# Reshaping a minibinder for a bacterial CoA-binding domain protein

The target is a bacterial CoA-binding domain-containing protein.

Target sequence: METVAVLGASPKRERYSHQAIMLLQKHGHRVIPVNPGHDMIDGIAVARSLSMISEAVDTVTVYVAPAHLDSQLGALKTLQPRRVIFNPGAEHPEAMRALAAQGIAVEAACTLVMLRTGQYDQD

Starting binder sequence: QLSIEEQLRQLEADYQLMLAQIAEAQEEEEDDTEEERREKRRMVRRFKRMRRREYERMRRELRRELRRERRR

Predicted structure:
């Protein structure tokens, strides 16, 4: 399956980024939660930033506000995921253009919907 | 495989879930400046319009397919 970074991961069960972690794991993916304020979420070790990830990442799914993405855009370009998904409310047109210029696939989509509908694994 | 009617119901549920996520994203953070709040609101409105257009397009396609299916 994939290695997936969840940028803006939350330990609060009511948050959609937390629900995304749970559903990604249920689908058999390796999940790296990314949040500067936490060390662990539900027993999963948390990376404080994208630059702290030392393994290849297939997908980054973005739940942070656009202003918070700006500080990690360089790390995101360096990471070179195959795909970046911008969830509803996290869309960042300038970052999406910059990532696409790097050859990274970008989508404005709901990760939870993609997983439920079988669209997550489509080429 | 879902029937076309089931696909229409699922499309509506997914659209509502997307709207709920946008509402969550609109929640103010304590350290946001007023300019950051205004920009956030503009971006949210833009992407809500885009999502609605996508939803309406997909709904029209499914309804058209349903009409074809019923003509057989």
């Amino acid at each position: 399956m994939e290695t997936v970074a969840v940028l803006g991961a939350s330990p609060k069960r009511e948050r959609y980024s937390h629900q995304a972690i749970m559903l990604l794991q249920k689908h058999g993916h390796r999940v790296i939660p990314v949040n500067p304020g936490h060390d662990m979420i539900d027993g999963i070790a948390v990376a404080r930033s994208l630059s702290m990830i030392s393994e290849a990442v297939d997908t980054v799914t973005v739940y942070v506000a656009p202003a918070h993405l700006d500080s990690q855009l360089g790390a995101l370009k360096t990471l070179q995921p195959r795909r970046v998904i911008f969830n509803p409310g996290a869309e960042h047109p300038e970052a999406m253009r910059a990532l696409a210029a790097q050859g990274i696939a970008v989508e404005a989509a709901c990760t939870l919907v993609m997983l439920r509908t079988g669209q997550y694994d489509q080429d | 495989q879902l029937s076309i009617e089931e696909q229409l119901r699922q499309l509506e549920a997914d659209y509502q879930l997307m709207l709920a996520q946008i509402a969550e994203a609109q929640e103010e953070e304590e350290d946001d400046t007023e300019e950051e709040r205004r920009e956030k609101r503009r971006m949210v409105r833009r992407f809500k319009r885009m999502r609605r257009r996508e939803y309406e397009r997909m709904r029209r396609e499914l309804r058209r397919e349903l009409r074809r299916e019923r003509r057989r």

Every structure and binding outcome described here comes from computational prediction, not measurement.

## The first helix along target Y16 and P88

Round 1 tries L17R+E36D. In the binder's first helix, L17 rests against target Y16 and C110, while E36, in the second helix, only grazes target A67. The pair is predicted to weaken binding greatly, so the starting design remains the parent, the best design so far. The variant cannot be placed on the target with confidence. Putting a charge where leucine meets an aromatic ring is a plausible cause, though the two swaps are not separated.

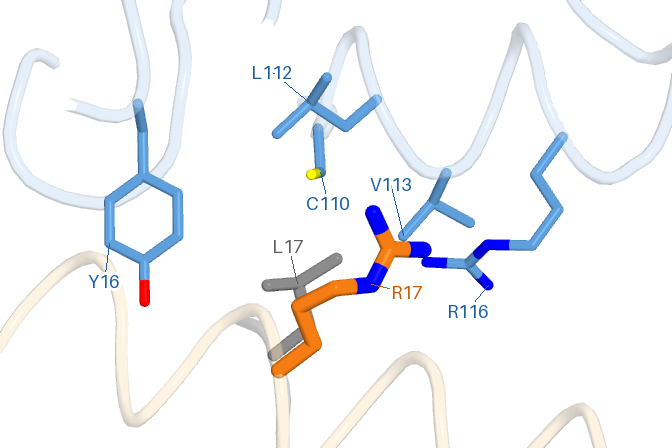
L17R laid onto the parent's pose, with the old side chain gray, the new one orange, and target residues including Y16 and C110 blue. Only one of the repeated predictions is pictured each time, with dashes for its possible hydrogen bonds; a bond that most other predictions lack is treated as absent in the text.

Round 2 tries A20Y+Q21W. Both binder residues lie against target Y16, and Q21 also reaches target P88. The mutant should bind far less avidly than the parent, according to the prediction. No reliable binding arrangement emerges, perhaps because two bulky rings crowd a spot that holds smaller side chains.

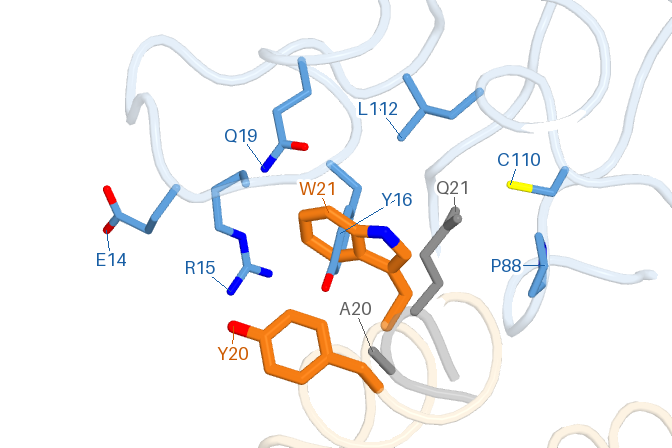
A20Y+Q21W laid onto the parent's pose near target R15, Y16 and P88.

Round 3 makes a single swap, I22V, at a binder residue that touches target P88. Here is the computed call: binding is down. The variant's placement is uncertain. Valine is one carbon smaller than isoleucine, so this parent may depend on that bit of nonpolar contact.

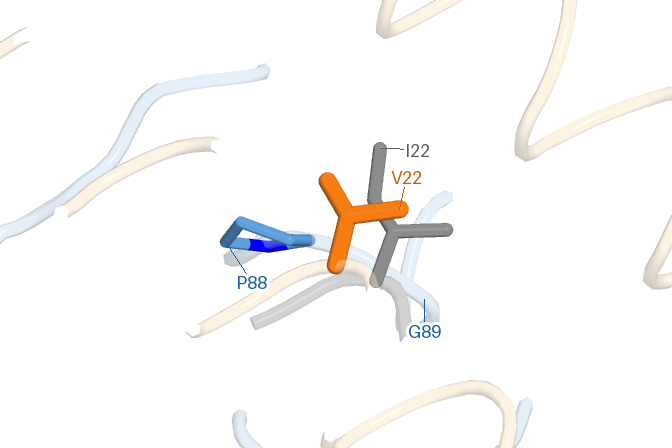
I22V beside target P88 and G89.

Round 4 combines M18R+A20L+M43Q. Binder M18 meets target P88, binder A20 meets target Y16, and M43, in the second helix, skims target E91 and P93. The result is likely a much poorer binder than the parent, with no dependable pose to inspect. A charge beside the proline or extra bulk beside the tyrosine could be responsible.

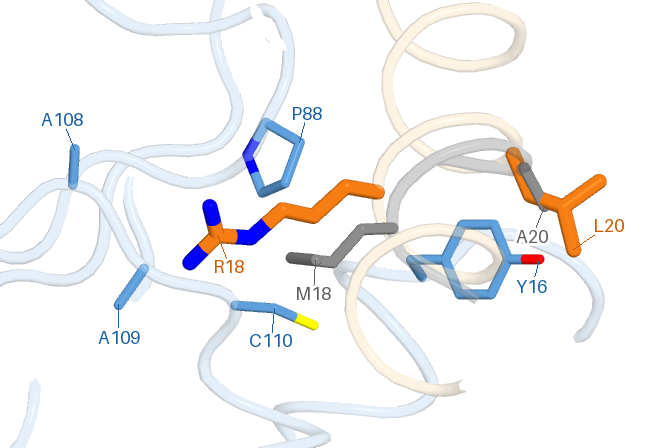
M18R+A20L with target Y16, P88 and C110.

Round 5 tries I22R+E24D+E36L. Binder I22 touches target P88, and binder E36 grazes target A67. Binder E24 lies against target R15 and Y16, forming a salt bridge with the first and a hydrogen bond to the backbone of the second. The predicted call: far worse. Again the placement is unclear. The shorter aspartate may fall short of its partners, or arginine may suit the proline surface badly.

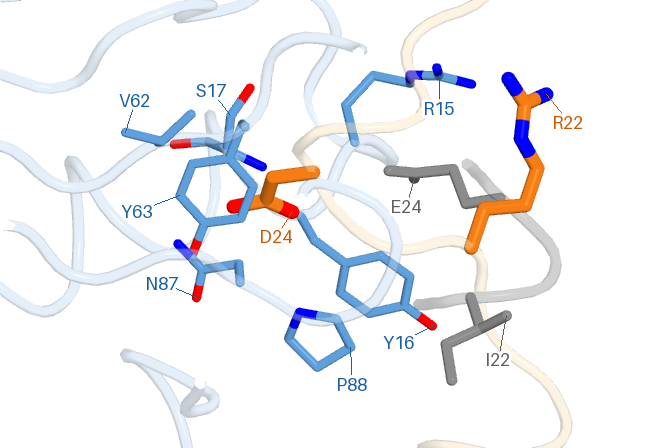
I22R+E24D laid onto the parent's pose near target R15, Y16 and P88.

## The target loops around A65 and G89

Round 6, still on the starting design, tries A25M+F47H. Binder A25, in the first helix, touches target G89, and F47, in the second, leans on target E91 and P93. The pair is predicted to improve binding greatly and becomes the parent.

M25 now reaches target Y63, V64, A65, G89 and A90, spanning two loops. H47 sits against target G89 and E91 and hydrogen-bonds to the backbone of each. Binder M18 also gains target C110, and binder I22 gains target G89. Flexible methionine probably fills space that alanine leaves empty, while histidine offers polar ring atoms that phenylalanine lacks. This round cannot divide the credit.

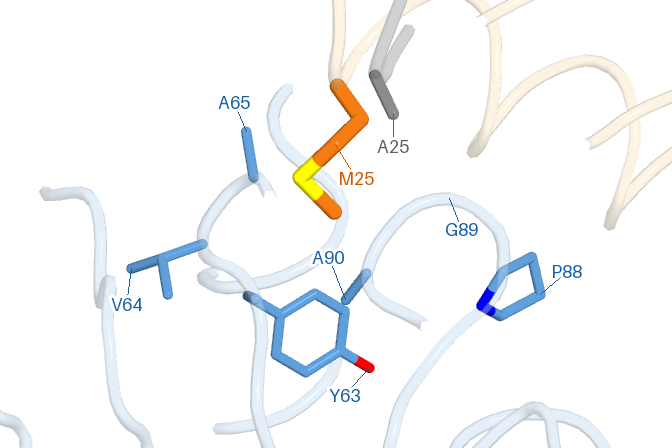
A25M among target Y63, V64, A65, G89 and A90.

Round 7 tries Q26H, near the end of the binder's first helix, where glutamine only brushes target A65 and P66. The modelled mutant should bind more avidly than the parent, and it is carried forward. H26 hydrogen-bonds to the backbone of target G89, although binder H47 loses its bond to the backbone of target E91. Glycine leaves its backbone accessible, and a rigid ring may present a hydrogen-bonding group there better than flexible glutamine does.

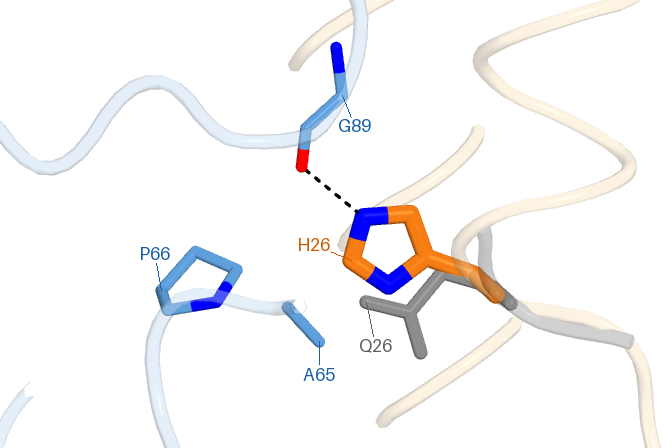
Q26H beside target A65, P66 and G89.

Round 8 tries M25A+R37K+M50R. Binder M25 spans the two target loops. In the second helix, R37 has no lasting partner on the target, and M50 touches target E91. The computed call is that binding is down, so the parent stays. A25 retains only target G89, neither K37 nor R50 holds a contact, and binder M43 loses its contact with target P66. Together with round 6, this suggests that the long side chain at 25 matters, though losing M50 may also cost something.

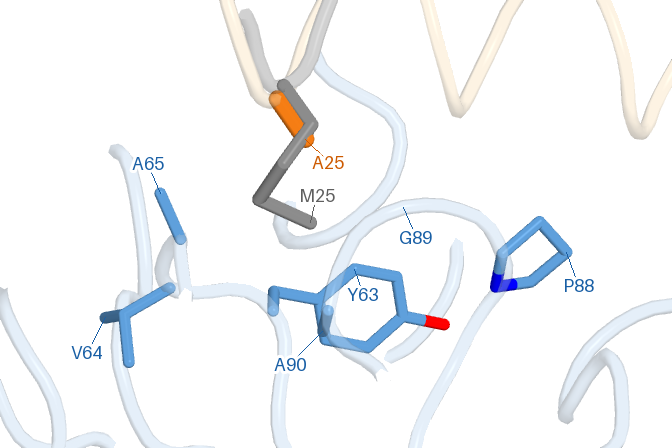
M25A with target Y63, V64, A65, G89 and A90.

## Around target R15 and Y16

Round 9 tries Q10R+E24A+R51P. Binder Q10, in the first helix, grazes target R116. Binder E24 engages target R15 and Y16, and R51, in the second helix, forms a salt bridge with target E91. The prediction is a poorer binder than the parent.

R10 puts a positive charge near target R116. A24 still touches target Y16 but gives up the salt bridge and hydrogen bond, and binder A20 slips off that tyrosine. P51 has no stable contact and, as a proline, may disturb its helix. Any of these could explain the decline.

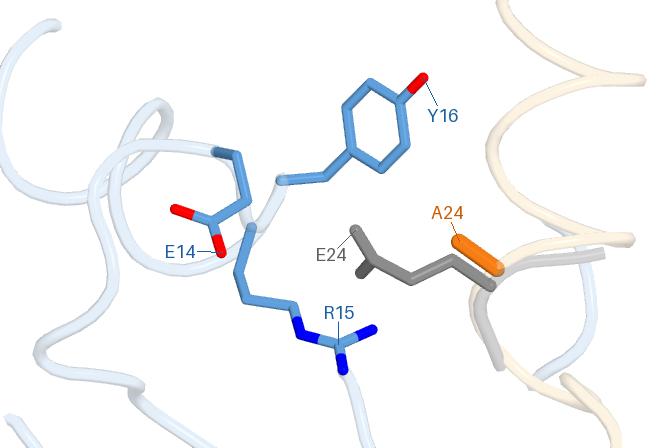
E24A beside target E14, R15 and Y16.

Round 10 tries I22W+E24A+H47N. Binder I22 rests on target P88, binder E24 pairs with target R15 and Y16, and binder H47 both touches and hydrogen-bonds to target G89 and E91. The predicted call: far worse. No trustworthy pose remains. Changing two polar anchors while adding a large ring may be more than the interface can absorb.

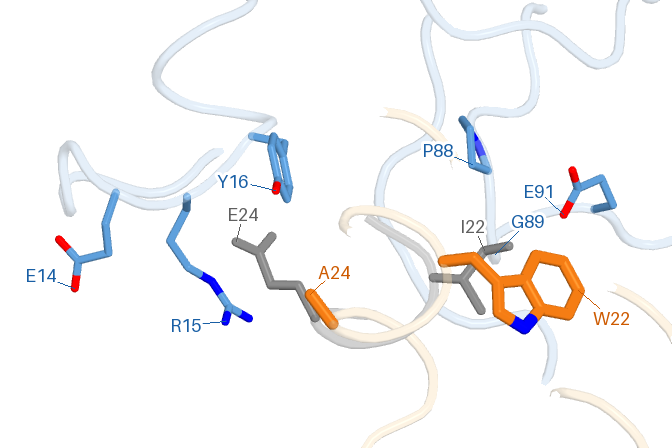
I22W+E24A with target R15, Y16, P88 and G89.

Round 11 tries A20V+E27K. Binder A20 touches target Y16, and E27, in the loop after the first helix, makes a second salt bridge to target R15. These swaps are predicted to weaken binding sharply. V20 keeps the tyrosine contact and binder R51 picks up target A108, but K27 has no steady partner. Reversing a charge beside arginine is the likelier cause, although valine's poor fit to helices could contribute.

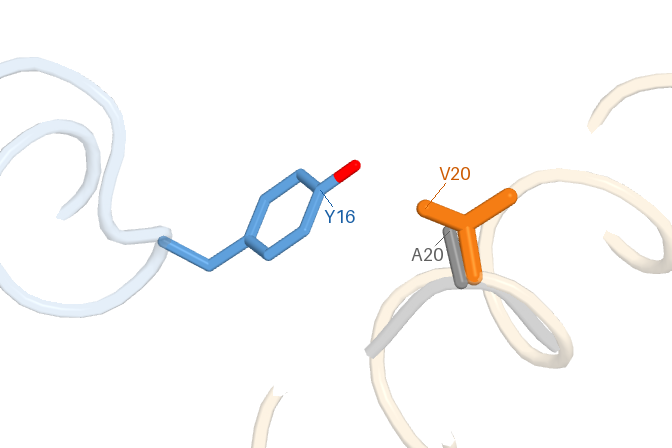
A20V against target Y16.

## Target P88 and its surroundings

Round 12 tries I22Y on the round 7 parent, where the isoleucine touches target P88. The mutant is expected to bind less avidly than the parent. Y22 reaches target P88 and G89, and binder L17 gains target C110. However, binder D14 loses its salt bridge with target R116, while binder M43 and H47 lose their packing against target P66 and G89, respectively. The larger ring seems to gain local contact by shifting the binder elsewhere.

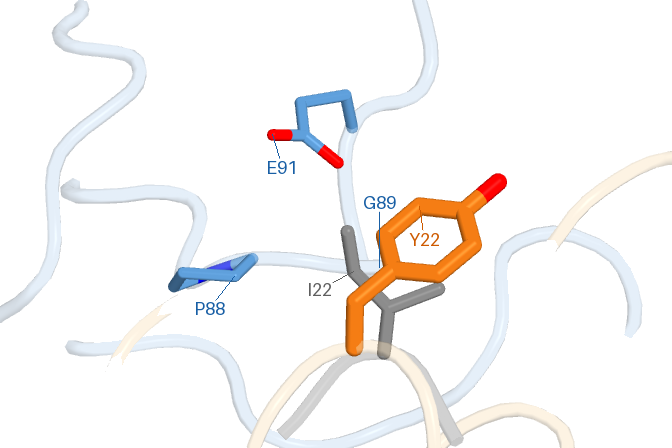
I22Y beside target P88, G89 and E91.

Round 13 tries L17M+I22T. In this parent, binder L17 touches target Y16 and binder I22 touches target P88. Here is the computed call: binding is down. M17 keeps the tyrosine and adds target L112, while T22 trades the proline for target G89. Small, polar threonine may cover the proline ring poorly, but its effect is not isolated.

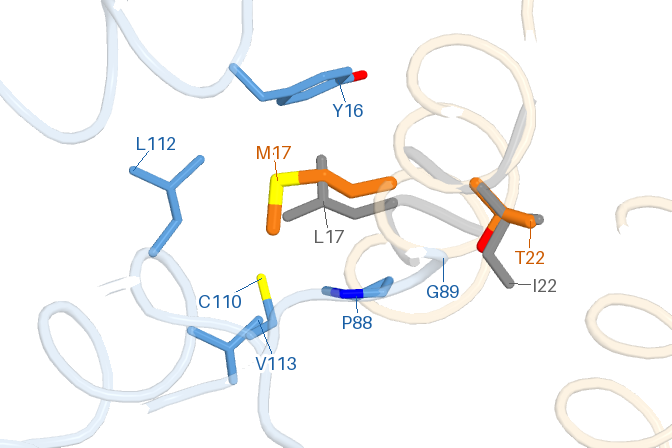
L17M+I22T with target Y16, P88, G89 and L112.

Round 14 tries M18Q+I22V+R51W. Binder M18 touches target P88 and C110, binder I22 shares that proline, and binder R51 pairs with target E91. The variant is predicted to be a better binder than the parent and replaces it.

W51 lies across target P88 and the strand residues A108 and A109, and hydrogen-bonds to target E91. Q18 retains target P88, and V22 touches target P88 and G89. Tryptophan plausibly helps by combining a broad nonpolar face with a hydrogen-bond donor, but no variant tests it alone. Since I22V by itself loses in round 3, valine either suits this new setting or has a cost that its companions outweigh.

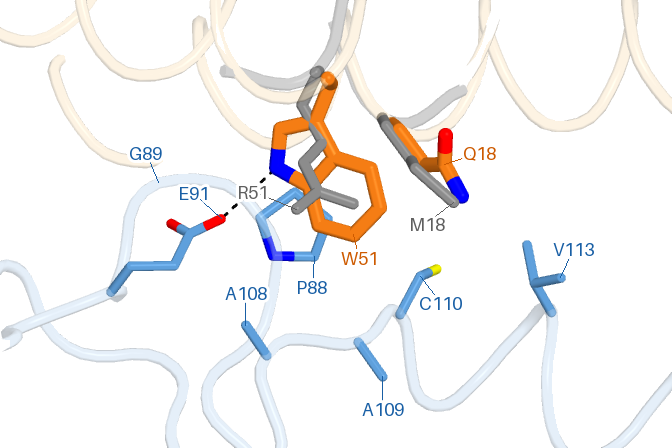
M18Q+R51W with target P88, E91, A108 and A109.

## The backbone of target G89

Round 15 tries M25V+H26S. Binder M25 spans the target loops from Y63 to A65 and G89 to A90, while binder H26 rests on target G89 and bonds to its backbone. The predicted call: worse. V25 reaches only target A65 and G89, S26 holds no contact, and binder M50 comes away from target E91. Both replacements appear too short to do the same jobs.

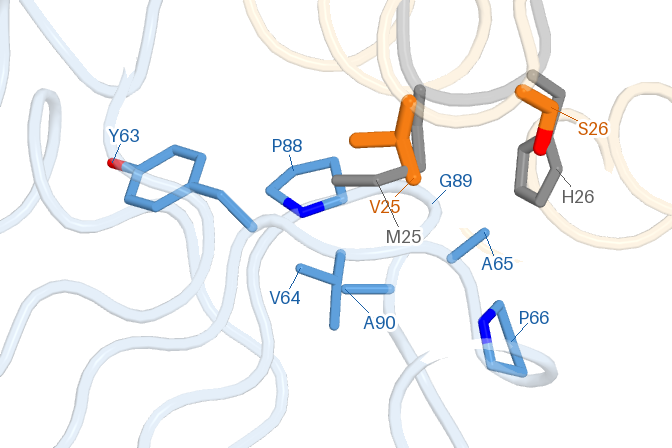
M25V+H26S among target Y63, A65, G89 and A90.

Round 16 tries A20L+V22I+H26N. Binder A20 touches target Y16, binder V22 touches target P88 and G89, and binder H26 bonds to that glycine. The combination is predicted to weaken binding, and the parent stays. L20 and I22 keep the same partners, but N26 merely skims target A65, P66 and G89. The lost hydrogen bond is a reasonable explanation, consistent with round 7, though the other swaps may contribute.

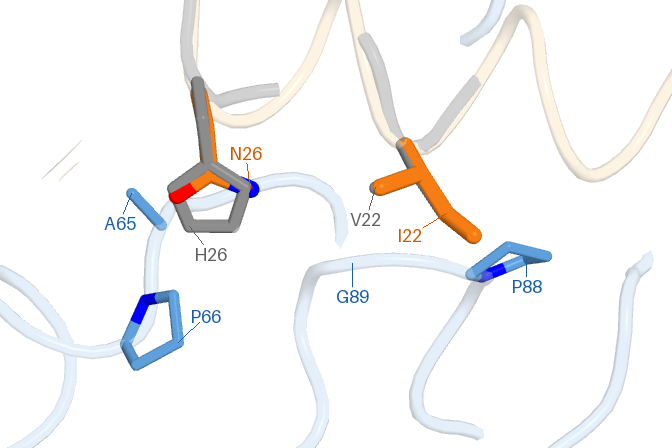
V22I+H26N beside target A65, P66, P88 and G89.

## The interface as a whole

The best design is the round 14 parent, which carries M18Q+I22V+A25M+Q26H+F47H+R51W. It is predicted to bind far better than the start, and its interface is modelled with confidence.

Final binder sequence: QLSIEEQLRQLEADYQLQLAQVAEMHEEEEDDTEEERREKRRMVRRHKRMWRREYERMRRELRRELRRERRR

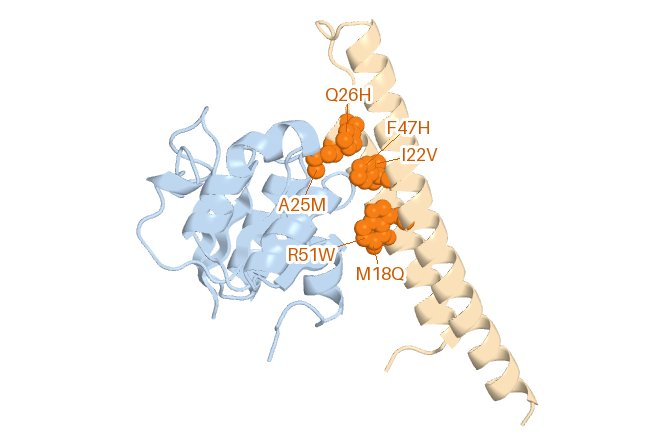
The whole final complex, with the target pale blue, the binder pale orange and side chains that differ from the start shown as orange spheres.

The predictions favor a binder that surrounds the target loop from P88 to E91. This means a long, nonpolar methionine at binder position 25 to bridge to the neighboring loop, and histidine at 26 to bond to the backbone of target G89. On the second helix, H47, M50 and W51 gather around target E91, with the tryptophan also covering the target strand. Of the swaps retained, only Q26H shows a benefit on its own.

Near target R15 and Y16, the predictions favor glutamates at binder positions 24 and 27, with L17, a small A20 and Q21 against the tyrosine. Beside target P88, binder position 22 seems to need a modest aliphatic side chain, isoleucine or valine depending on its neighbors.

The changes to avoid, inferred mostly from combined swaps, are added bulk at binder positions 20 to 22, positive charge at 17, 18 or 22 or facing the target's arginines, shorter side chains at 24 to 26, and proline within the second helix.